Substitutions in a minibinder against a CMP/dCMP-type deaminase domain

The target was a CMP/dCMP-type deaminase domain-containing protein from an unclassified member of the Parcubacteria group.

Target sequence: MNKNRTARDFVIDIASRSPCRIRVAAVLSDNHGIFSWGWNHPAPDGSGVHAEEHAISRANRRRLKGSRLTVFGARRKNEAPVTARPCKDFCLLLALKYGIAVIEYGTKSGTWIVEKLGYVRAR

Starting minibinder, 91 residues: MKKKRKKKLTKEEALMYLKMAKVDLEEYKELFKEAKSKKEKKFWLKLFATHFRRHVEKFFNQVPEELKPEADKILEEYAKVLKEFKEVVKQ

Backbone model:
Amino acid sequence: MNKNRTARDFVIDIASRSPCRIRVAAVLSDNHGIFSWGWNHPAPDGSGVHAEEHAISRANRRRLKGSRLTVFGARRKNEAPVTARPCKDFCLLLALKYGIAVIEYGTKSGTWIVEKLGYVRAR
Amino acid sequence: MKKKRKKKLTKEEALMYLKMAKVDLEEYKELFKEAKSKKEKKFWLKLFATHFRRHVEKFFNQVPEELKPEADKILEEYAKVLKEFKEVVKQ
Repeated sequence: MNKNRTARDFVIDIASRSPCRIRVAAVLSDNHGIFSWGWNHPAPDGSGVHAEEHAISRANRRRLKGSRLTVFGARRKNEAPVTARPCKDFCLLLALKYGIAVIEYGTKSGTWIVEKLGYVRAR
Repeated sequence: MKKKRKKKLTKEEALMYLKMAKVDLEEYKELFKEAKSKKEKKFWLKLFATHFRRHVEKFFNQVPEELKPEADKILEEYAKVLKEFKEVVKQ
């Protein structure tokens, strides 16, 4: 019944799809449910694709505004959680650009942090 | 909440994973098609093969009986696409 809990469950499972040393996954959701997901992976040119970038890039753009971005990360070696805050230099800016309203991310202690992305006056 | 050792998915969870698998398959097909060189196609083939292995484990171990026919159909589509990618890369 709690949609935030469902996104947290899915994002943890999706992280296992990552081939990276630090597995990261992201899920986008709104009041109608999950509408996009992604995980970090390399690109053919040797660069890395962020999980948030992957999820946002294939999302229906009309649903991004006002949505929630849920991010989880863990070490591939032992599945120990890591703090997975969207990076401020790229993924957080991308979330702000598309009007994502809330980010939430797992921490290395296994808890979740929720941050509202402030733009009330922009609405 | 998923409480046991993830032995079974609820129907709602399984339906979402089946939807995710279908969308992901179409993305891999597009990435492979749009790759400009055999080297890039091999890169996507390898990444897809790893993704397929992980979905196979999820589907066979966790899907409720009532959804197993749909899951099997999707796994057959993945296997077909994997074979096609391998043939293209060999040529």

Every structure and binding outcome described here came from computational prediction, and none was measured.

With H51L and H55N in place on the binder's second helix, the target was predicted to be engaged better than by the starting design. Both histidines had rested against target Arg17. Leu51 kept that contact and also reached target Trp39, while Asn55 formed a hydrogen bond to Arg17. Leucine plausibly suited the aromatic ring, and the amide suited the arginine, but their contributions could not be separated. This design became the baseline, the best so far, on which further substitutions were made.

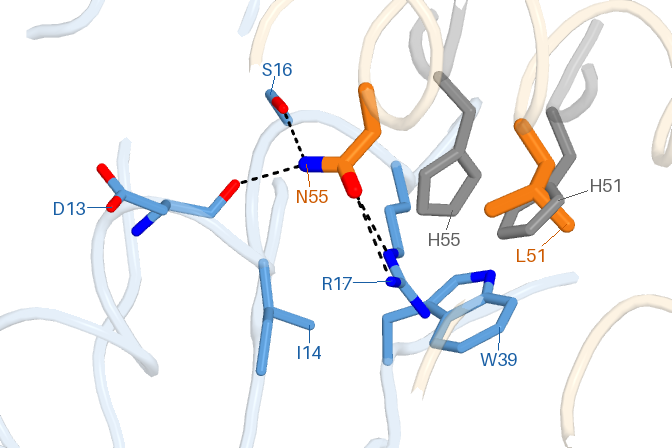
H51L and H55N near target Arg17 and Trp39, with old side chains in gray, new ones in orange and target residues in blue. In every panel, a dashed line is a polar contact in that particular model; the text counts only contacts that most of the models share.

The M16E design, altered on the first helix, showed a large loss of predicted affinity. Binder Met16 had lain against target Phe10 and Ile34, whereas the glutamate variant could not be placed reliably on the target. Burying a carboxylate against these nonpolar side chains was probably costly. Met16 was retained.

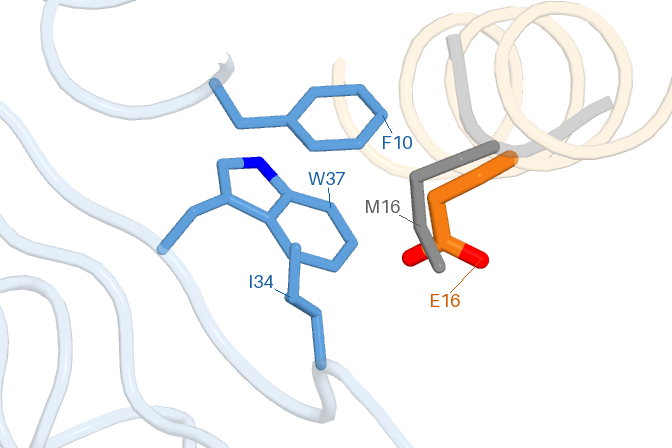
M16E overlaid on the earlier design's pose, beside target Phe10, Ile34 and Trp37.

Once the binder acquired Y17H, the modelled complex was more stable than the baseline. Binder Tyr17 had contacted target Phe10 and Asp13 and hydrogen-bonded to the aspartate. His17 touched both residues, although without the hydrogen bond in this model. The smaller ring may have fitted better, but the contacts did not explain the gain. Y17H was carried forward.

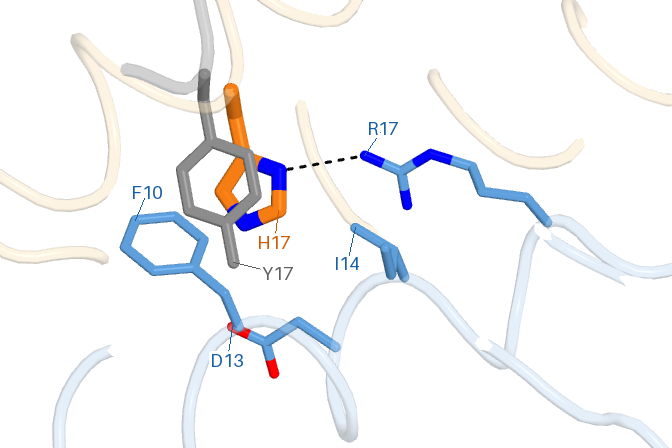
Y17H with target Phe10, Asp13, Ile14 and Arg17.

In the predictions, the Y28L design seemed to bind much less strongly than the baseline. Binder Tyr28 had only grazed target Trp39, and Leu28 made no consistent contact. Elsewhere, binder Lys19 came against target Trp37, and binder Glu13 was no longer close to target Asp9. These differences did not account for so large a loss, though they could reflect a shift of the first helix. Tyr28 was kept.

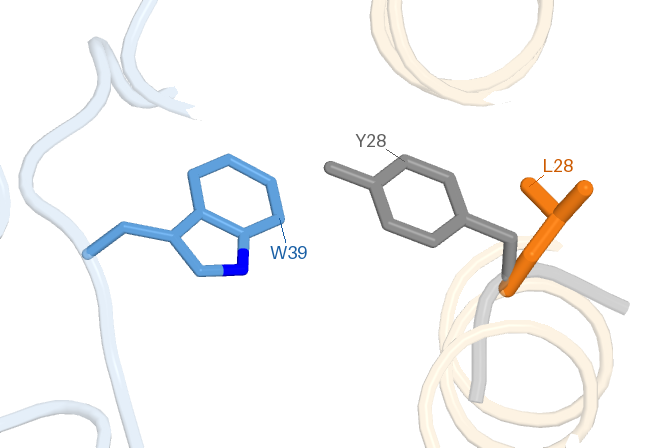
Y28L shown with target Trp39.

With H17M in place, modelled engagement of the target was far worse than for the baseline. Binder His17 had touched both target Phe10 and Asp13, but Met17 reached only Phe10, and the hydrogen bond from binder Asn55 to target Arg17 also disappeared. Since histidine and tyrosine had each spanned the nonpolar residue and the acidic one, the position appeared to favor a ring bearing a polar group. His17 stayed.

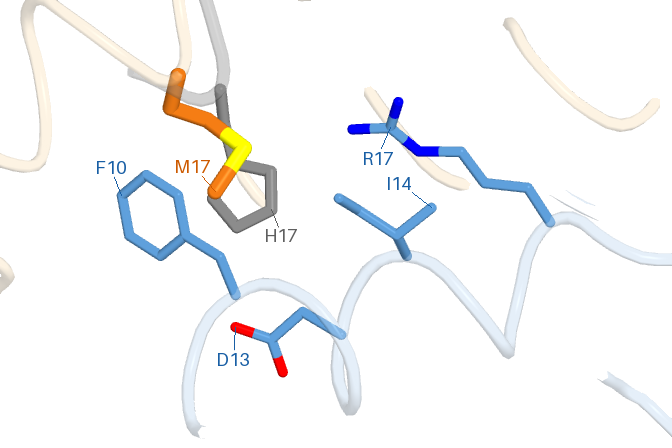
H17M among target Phe10, Asp13, Ile14 and Arg17.

Combining F43R and R54V produced a large predicted loss of affinity. In the baseline, binder Phe43 covered target Pro42, Ala43 and Pro44, and binder Arg54 hydrogen-bonded to the backbone of target Ser16 despite lying near target Arg23 and Arg76. The variant had no dependable binding arrangement. A charge on the nonpolar loop, the removal of a hydrogen-bond donor, or both could have been responsible. Neither substitution was adopted.

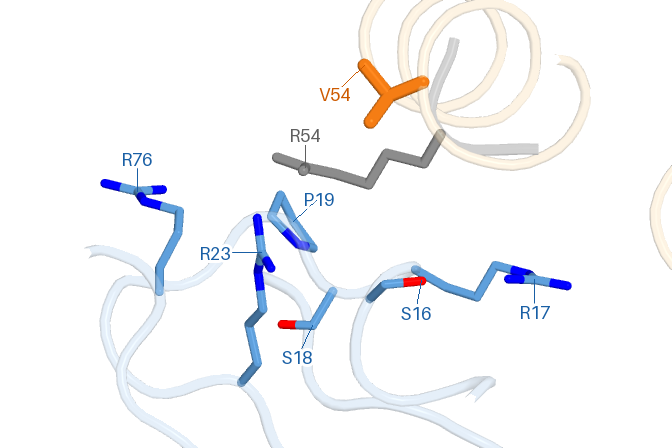
R54V superimposed on the earlier design's pose, near target Ser16, Pro19, Arg23 and Arg76.

When the binder took on T50G, the complex was computed to be more stable than the baseline. Binder Thr50 had brushed target Pro19, and Gly50 had no lasting contact, but binder Arg54 gained a hydrogen bond to the backbone of target Arg17. Glycine usually destabilizes a helix, yet removing the branched side chain may have let this part of the second helix settle more closely against the target. T50G joined the baseline.

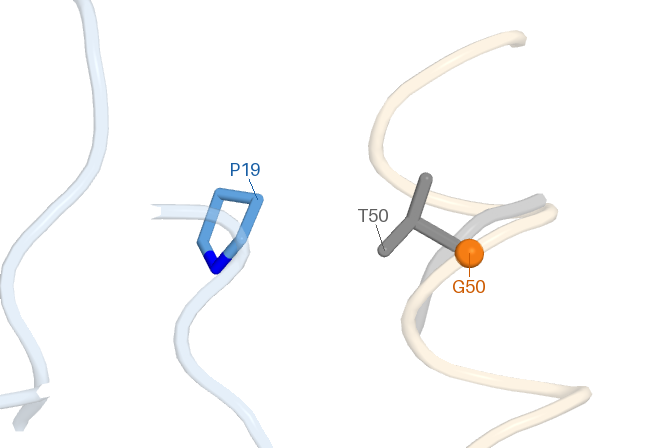
T50G beside target Pro19.

The K58Q design appeared, by prediction, to bind less strongly than this new baseline. Binder Lys58 had made only marginal contact with target Ser16, whereas Gln58 sat against it. The closer contact therefore did not explain the result. The lost positive charge may have mattered, either across the interface or within the binder, and Lys58 was retained.

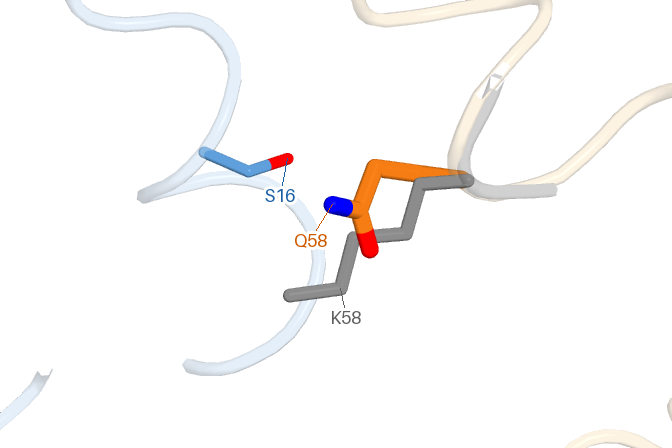
K58Q next to target Ser16.

With E40M in place, the target was predicted to be engaged about as well as by the baseline. Binder Glu40 and its replacement both leaned on target Pro44. The contact probably relied on the methylene groups that the two side chains share, with little role for the charge. The baseline kept Glu40.

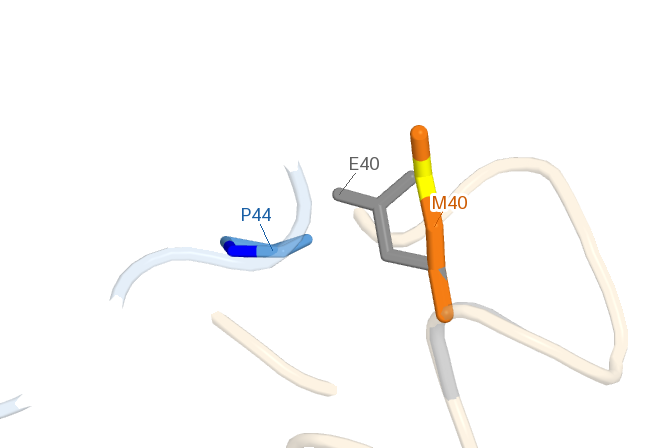
E40M alongside target Pro44.

The D24R design suffered a large drop in predicted affinity. Binder Asp24 had formed salt bridges with target Arg17 and Arg58, accepted a hydrogen bond from target Trp37 and touched target Trp39. With arginine there, no convincing complex emerged. A long, positive side chain would be expected to repel both target arginines and could not replace the hydrogen-bond acceptor. The substitution was dropped.

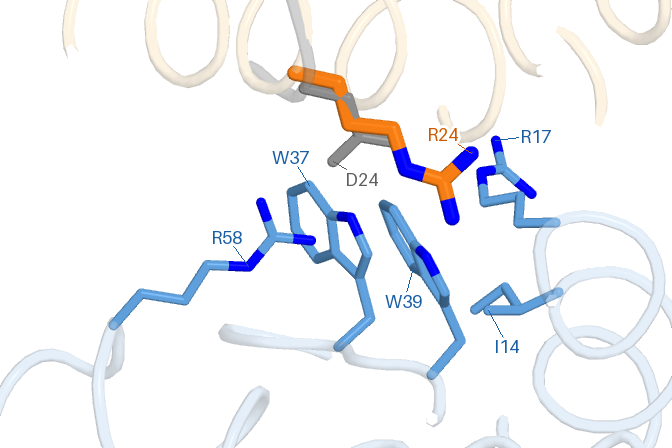
D24R placed on the earlier design's pose, among target Arg17, Trp37, Trp39 and Arg58.

After the binder acquired Y28E and L51F, the predicted complex was far less stable than the baseline. Binder Tyr28 had lightly touched target Trp39, and binder Leu51 had fitted against target Arg17 and Trp39. The variant's position on the target was uncertain. Phenylalanine may have crowded the leucine's site, but replacing Tyr28 had already proved costly in Y28L, so the loss could not be assigned to either substitution. Both were discarded.

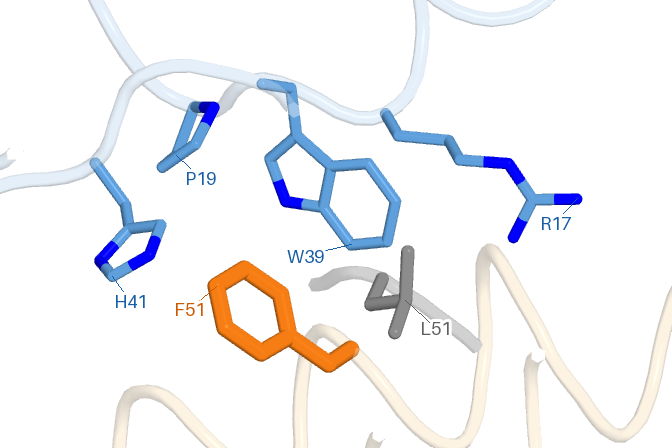
L51F with target Arg17, Pro19, Trp39 and His41.

The design carrying D24N and L51Y seemed to bind much more weakly than the baseline in the models. It found no well-defined placement, so new contacts could not be assessed. Asparagine resembles binder Asp24 in size but lacks the charge that had paired with target Arg17 and Arg58. Tyrosine is bulkier and more polar than binder Leu51, which had adjoined target Arg17 and Trp39. Either could have disturbed this shared site, and neither was kept.

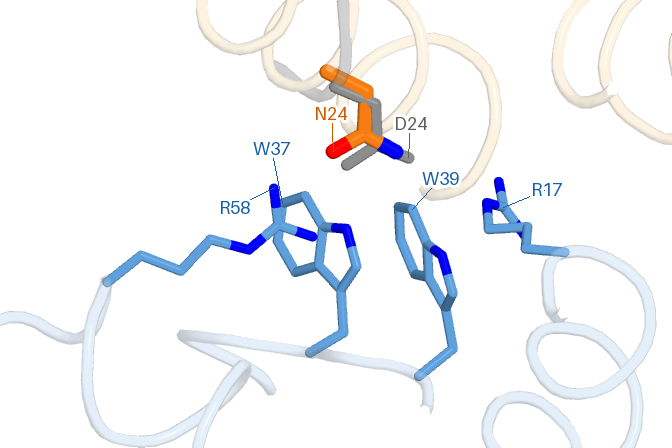
D24N overlaid on the earlier design's pose, with target Arg17, Trp37, Trp39 and Arg58.

With H17Y and D24R together, predicted engagement was far poorer than for the baseline. In the baseline, binder His17 by now hydrogen-bonded to target Asp13 as well as touching target Phe10, while binder Asp24 bridged target Arg17 and Arg58. The variant gave no trustworthy interface. D24R alone had done the same and was probably sufficient here, and restoring the original tyrosine did not compensate. The baseline was unchanged.

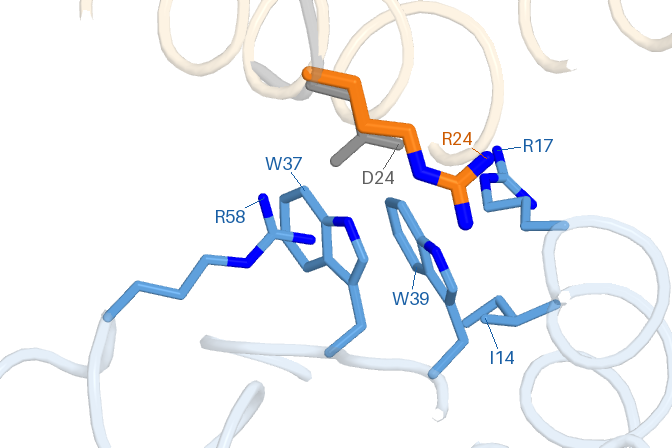
D24R from the double substitution, set on the earlier design's pose near target Arg17, Trp37, Trp39 and Arg58.

The M20I design lost a great deal of predicted affinity. Binder Met20 had stretched across target Phe10, Ile14 and Trp37, whereas Ile20 reached only Trp37. Both side chains are nonpolar, so the difference probably lay in shape: methionine is long and flexible, while isoleucine branches near the backbone and has less reach. Met20 was retained.

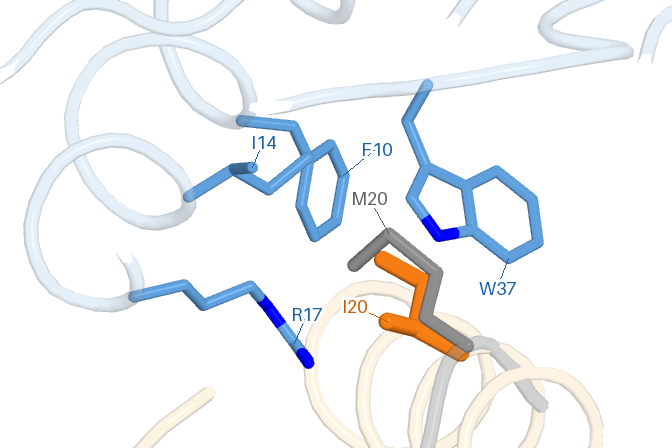
M20I beside target Phe10, Ile14, Arg17 and Trp37.

When the binder acquired R54H, the modelled complex was about as stable as before. Binder Arg54 had hydrogen-bonded to the backbone of target Ser16 and Arg17 and touched target Pro19, while lying near the like charge of target Arg23. His54 only skimmed Ser16. Meanwhile, binder Asn55 gained a hydrogen bond to the backbone of target Asp13, binder Asp24 came against target Trp37, and binder Leu47 exchanged target Pro42 for His41. These adjustments and reduced repulsion may have offset the lost bonds. Arg54 remained in the baseline.

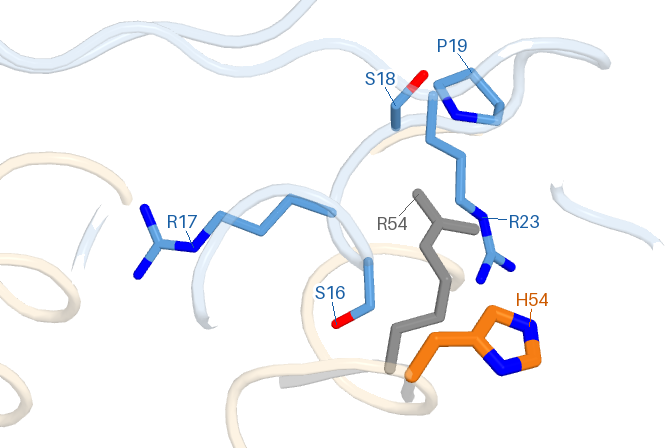
R54H near target Ser16, Arg17, Pro19 and Arg23.

The design pairing H17Y with R54Y appeared to bind far less strongly than the baseline, according to the prediction. Binder Tyr17 reproduced the histidine's contacts with target Phe10 and Asp13, including the hydrogen bond. Binder Tyr54, however, kept none of the arginine's contacts, and binder Leu47 lost target Pro42. Uncompensated losses on the second helix were a plausible cause, but tyrosine had earlier been less favorable than histidine at position 17, so both substitutions may have contributed. Neither was carried forward.

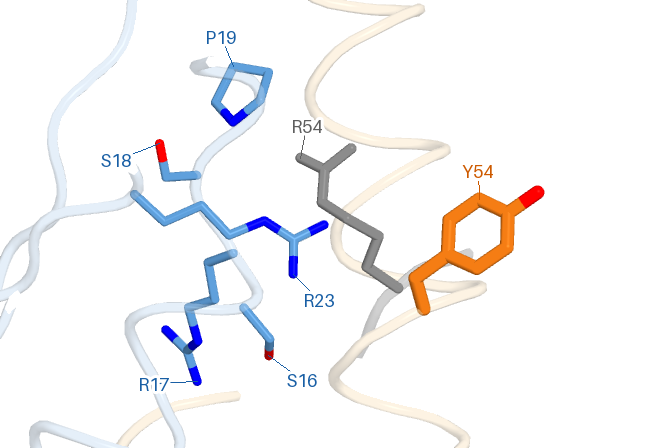
R54Y with target Ser16, Arg17, Pro19 and Arg23.

With F43D in place, the target was predicted to be engaged much less well than by the baseline. Binder Phe43 had spanned target Pro42, Ala43 and Pro44, but Asp43 touched only Pro44. On the other helix, binder His17 lost its hydrogen bond and packing with target Asp13. A short, charged side chain probably covered the nonpolar loop poorly, with effects that spread across the interface. Phe43 was kept.

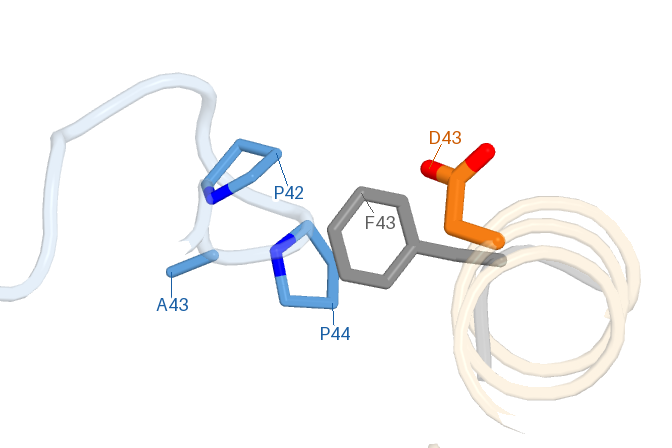
F43D beside target Pro42, Ala43 and Pro44.

Introducing M20K and E27L gave a large loss in computed affinity. Binder Met20 had occupied the patch formed by target Phe10, Ile14 and Trp37, and binder Glu27 had made a hydrogen bond to target His54 and a salt bridge with target Arg58. The variant could not be positioned with confidence. It put a charge at a nonpolar site and removed one from a polar site, and either mismatch could explain the result. The baseline stood.

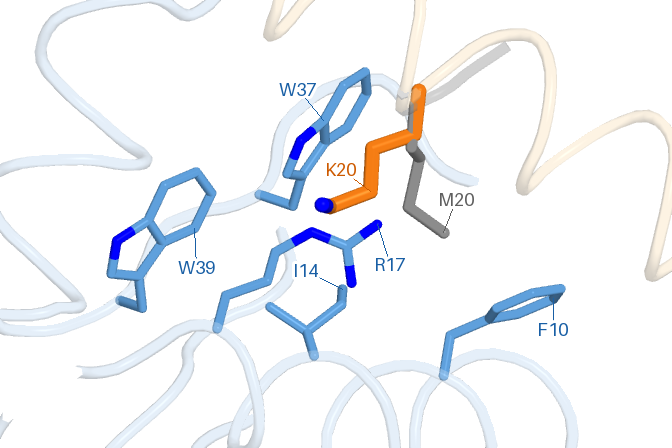
M20K superimposed on the earlier design's pose, with target Phe10, Ile14 and Trp37.

The best design overall carried Y17H, T50G, H51L and H55N. It was predicted to bind far better than the starting design, and its interface was modelled with confidence.

Final sequence: MKKKRKKKLTKEEALMHLKMAKVDLEEYKELFKEAKSKKEKKFWLKLFAGLFRRNVEKFFNQVPEELKPEADKILEEYAKVLKEFKEVVKQ

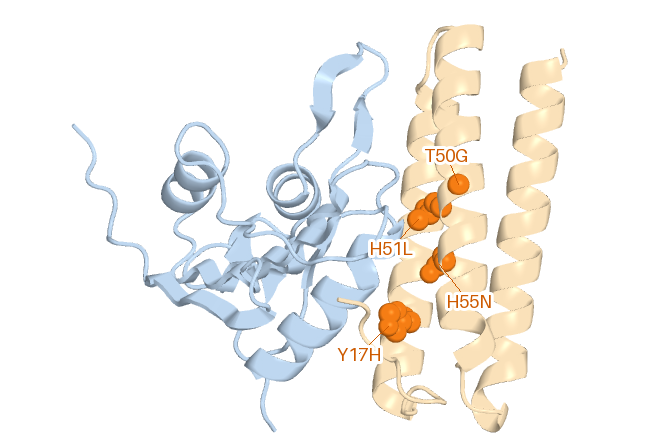
The final complex, with the target in pale blue, the binder in pale orange and the side chains that differ from the start as orange spheres.

On the binder's first helix, the predictions favored long, flexible nonpolar side chains at positions 16 and 20, where methionines together covered target Phe10, Ile14, Ile34 and Trp37. Position 17 did best with histidine, a small polar ring able to meet both target Phe10 and Asp13. Position 24 favored an acid between target Arg17 and Arg58. Binder Glu27 also paired with Arg58, although it was never changed alone, and binder Tyr28 mattered more than its slight contact suggested.

On the second helix, the predictions favored an aromatic Phe43 over the target loop from Pro42 to Pro44, glycine at position 50 near target Pro19, and Leu51 against target Arg17 and Trp39. The leucine's benefit was seen only together with Asn55, whose hydrogen bond to Arg17 did not persist in the final model. Binder position 40 accepted glutamate or methionine, and position 54 accepted arginine or histidine.

The models argued against placing charges on the target's nonpolar patches, reversing the charge at binder position 24, and using isoleucine at 20, methionine at 17, leucine at 28 or glutamine at 58. Phenylalanine or tyrosine at 51 and valine or tyrosine at 54 occurred only in unfavorable double substitutions, so the case against them was less certain.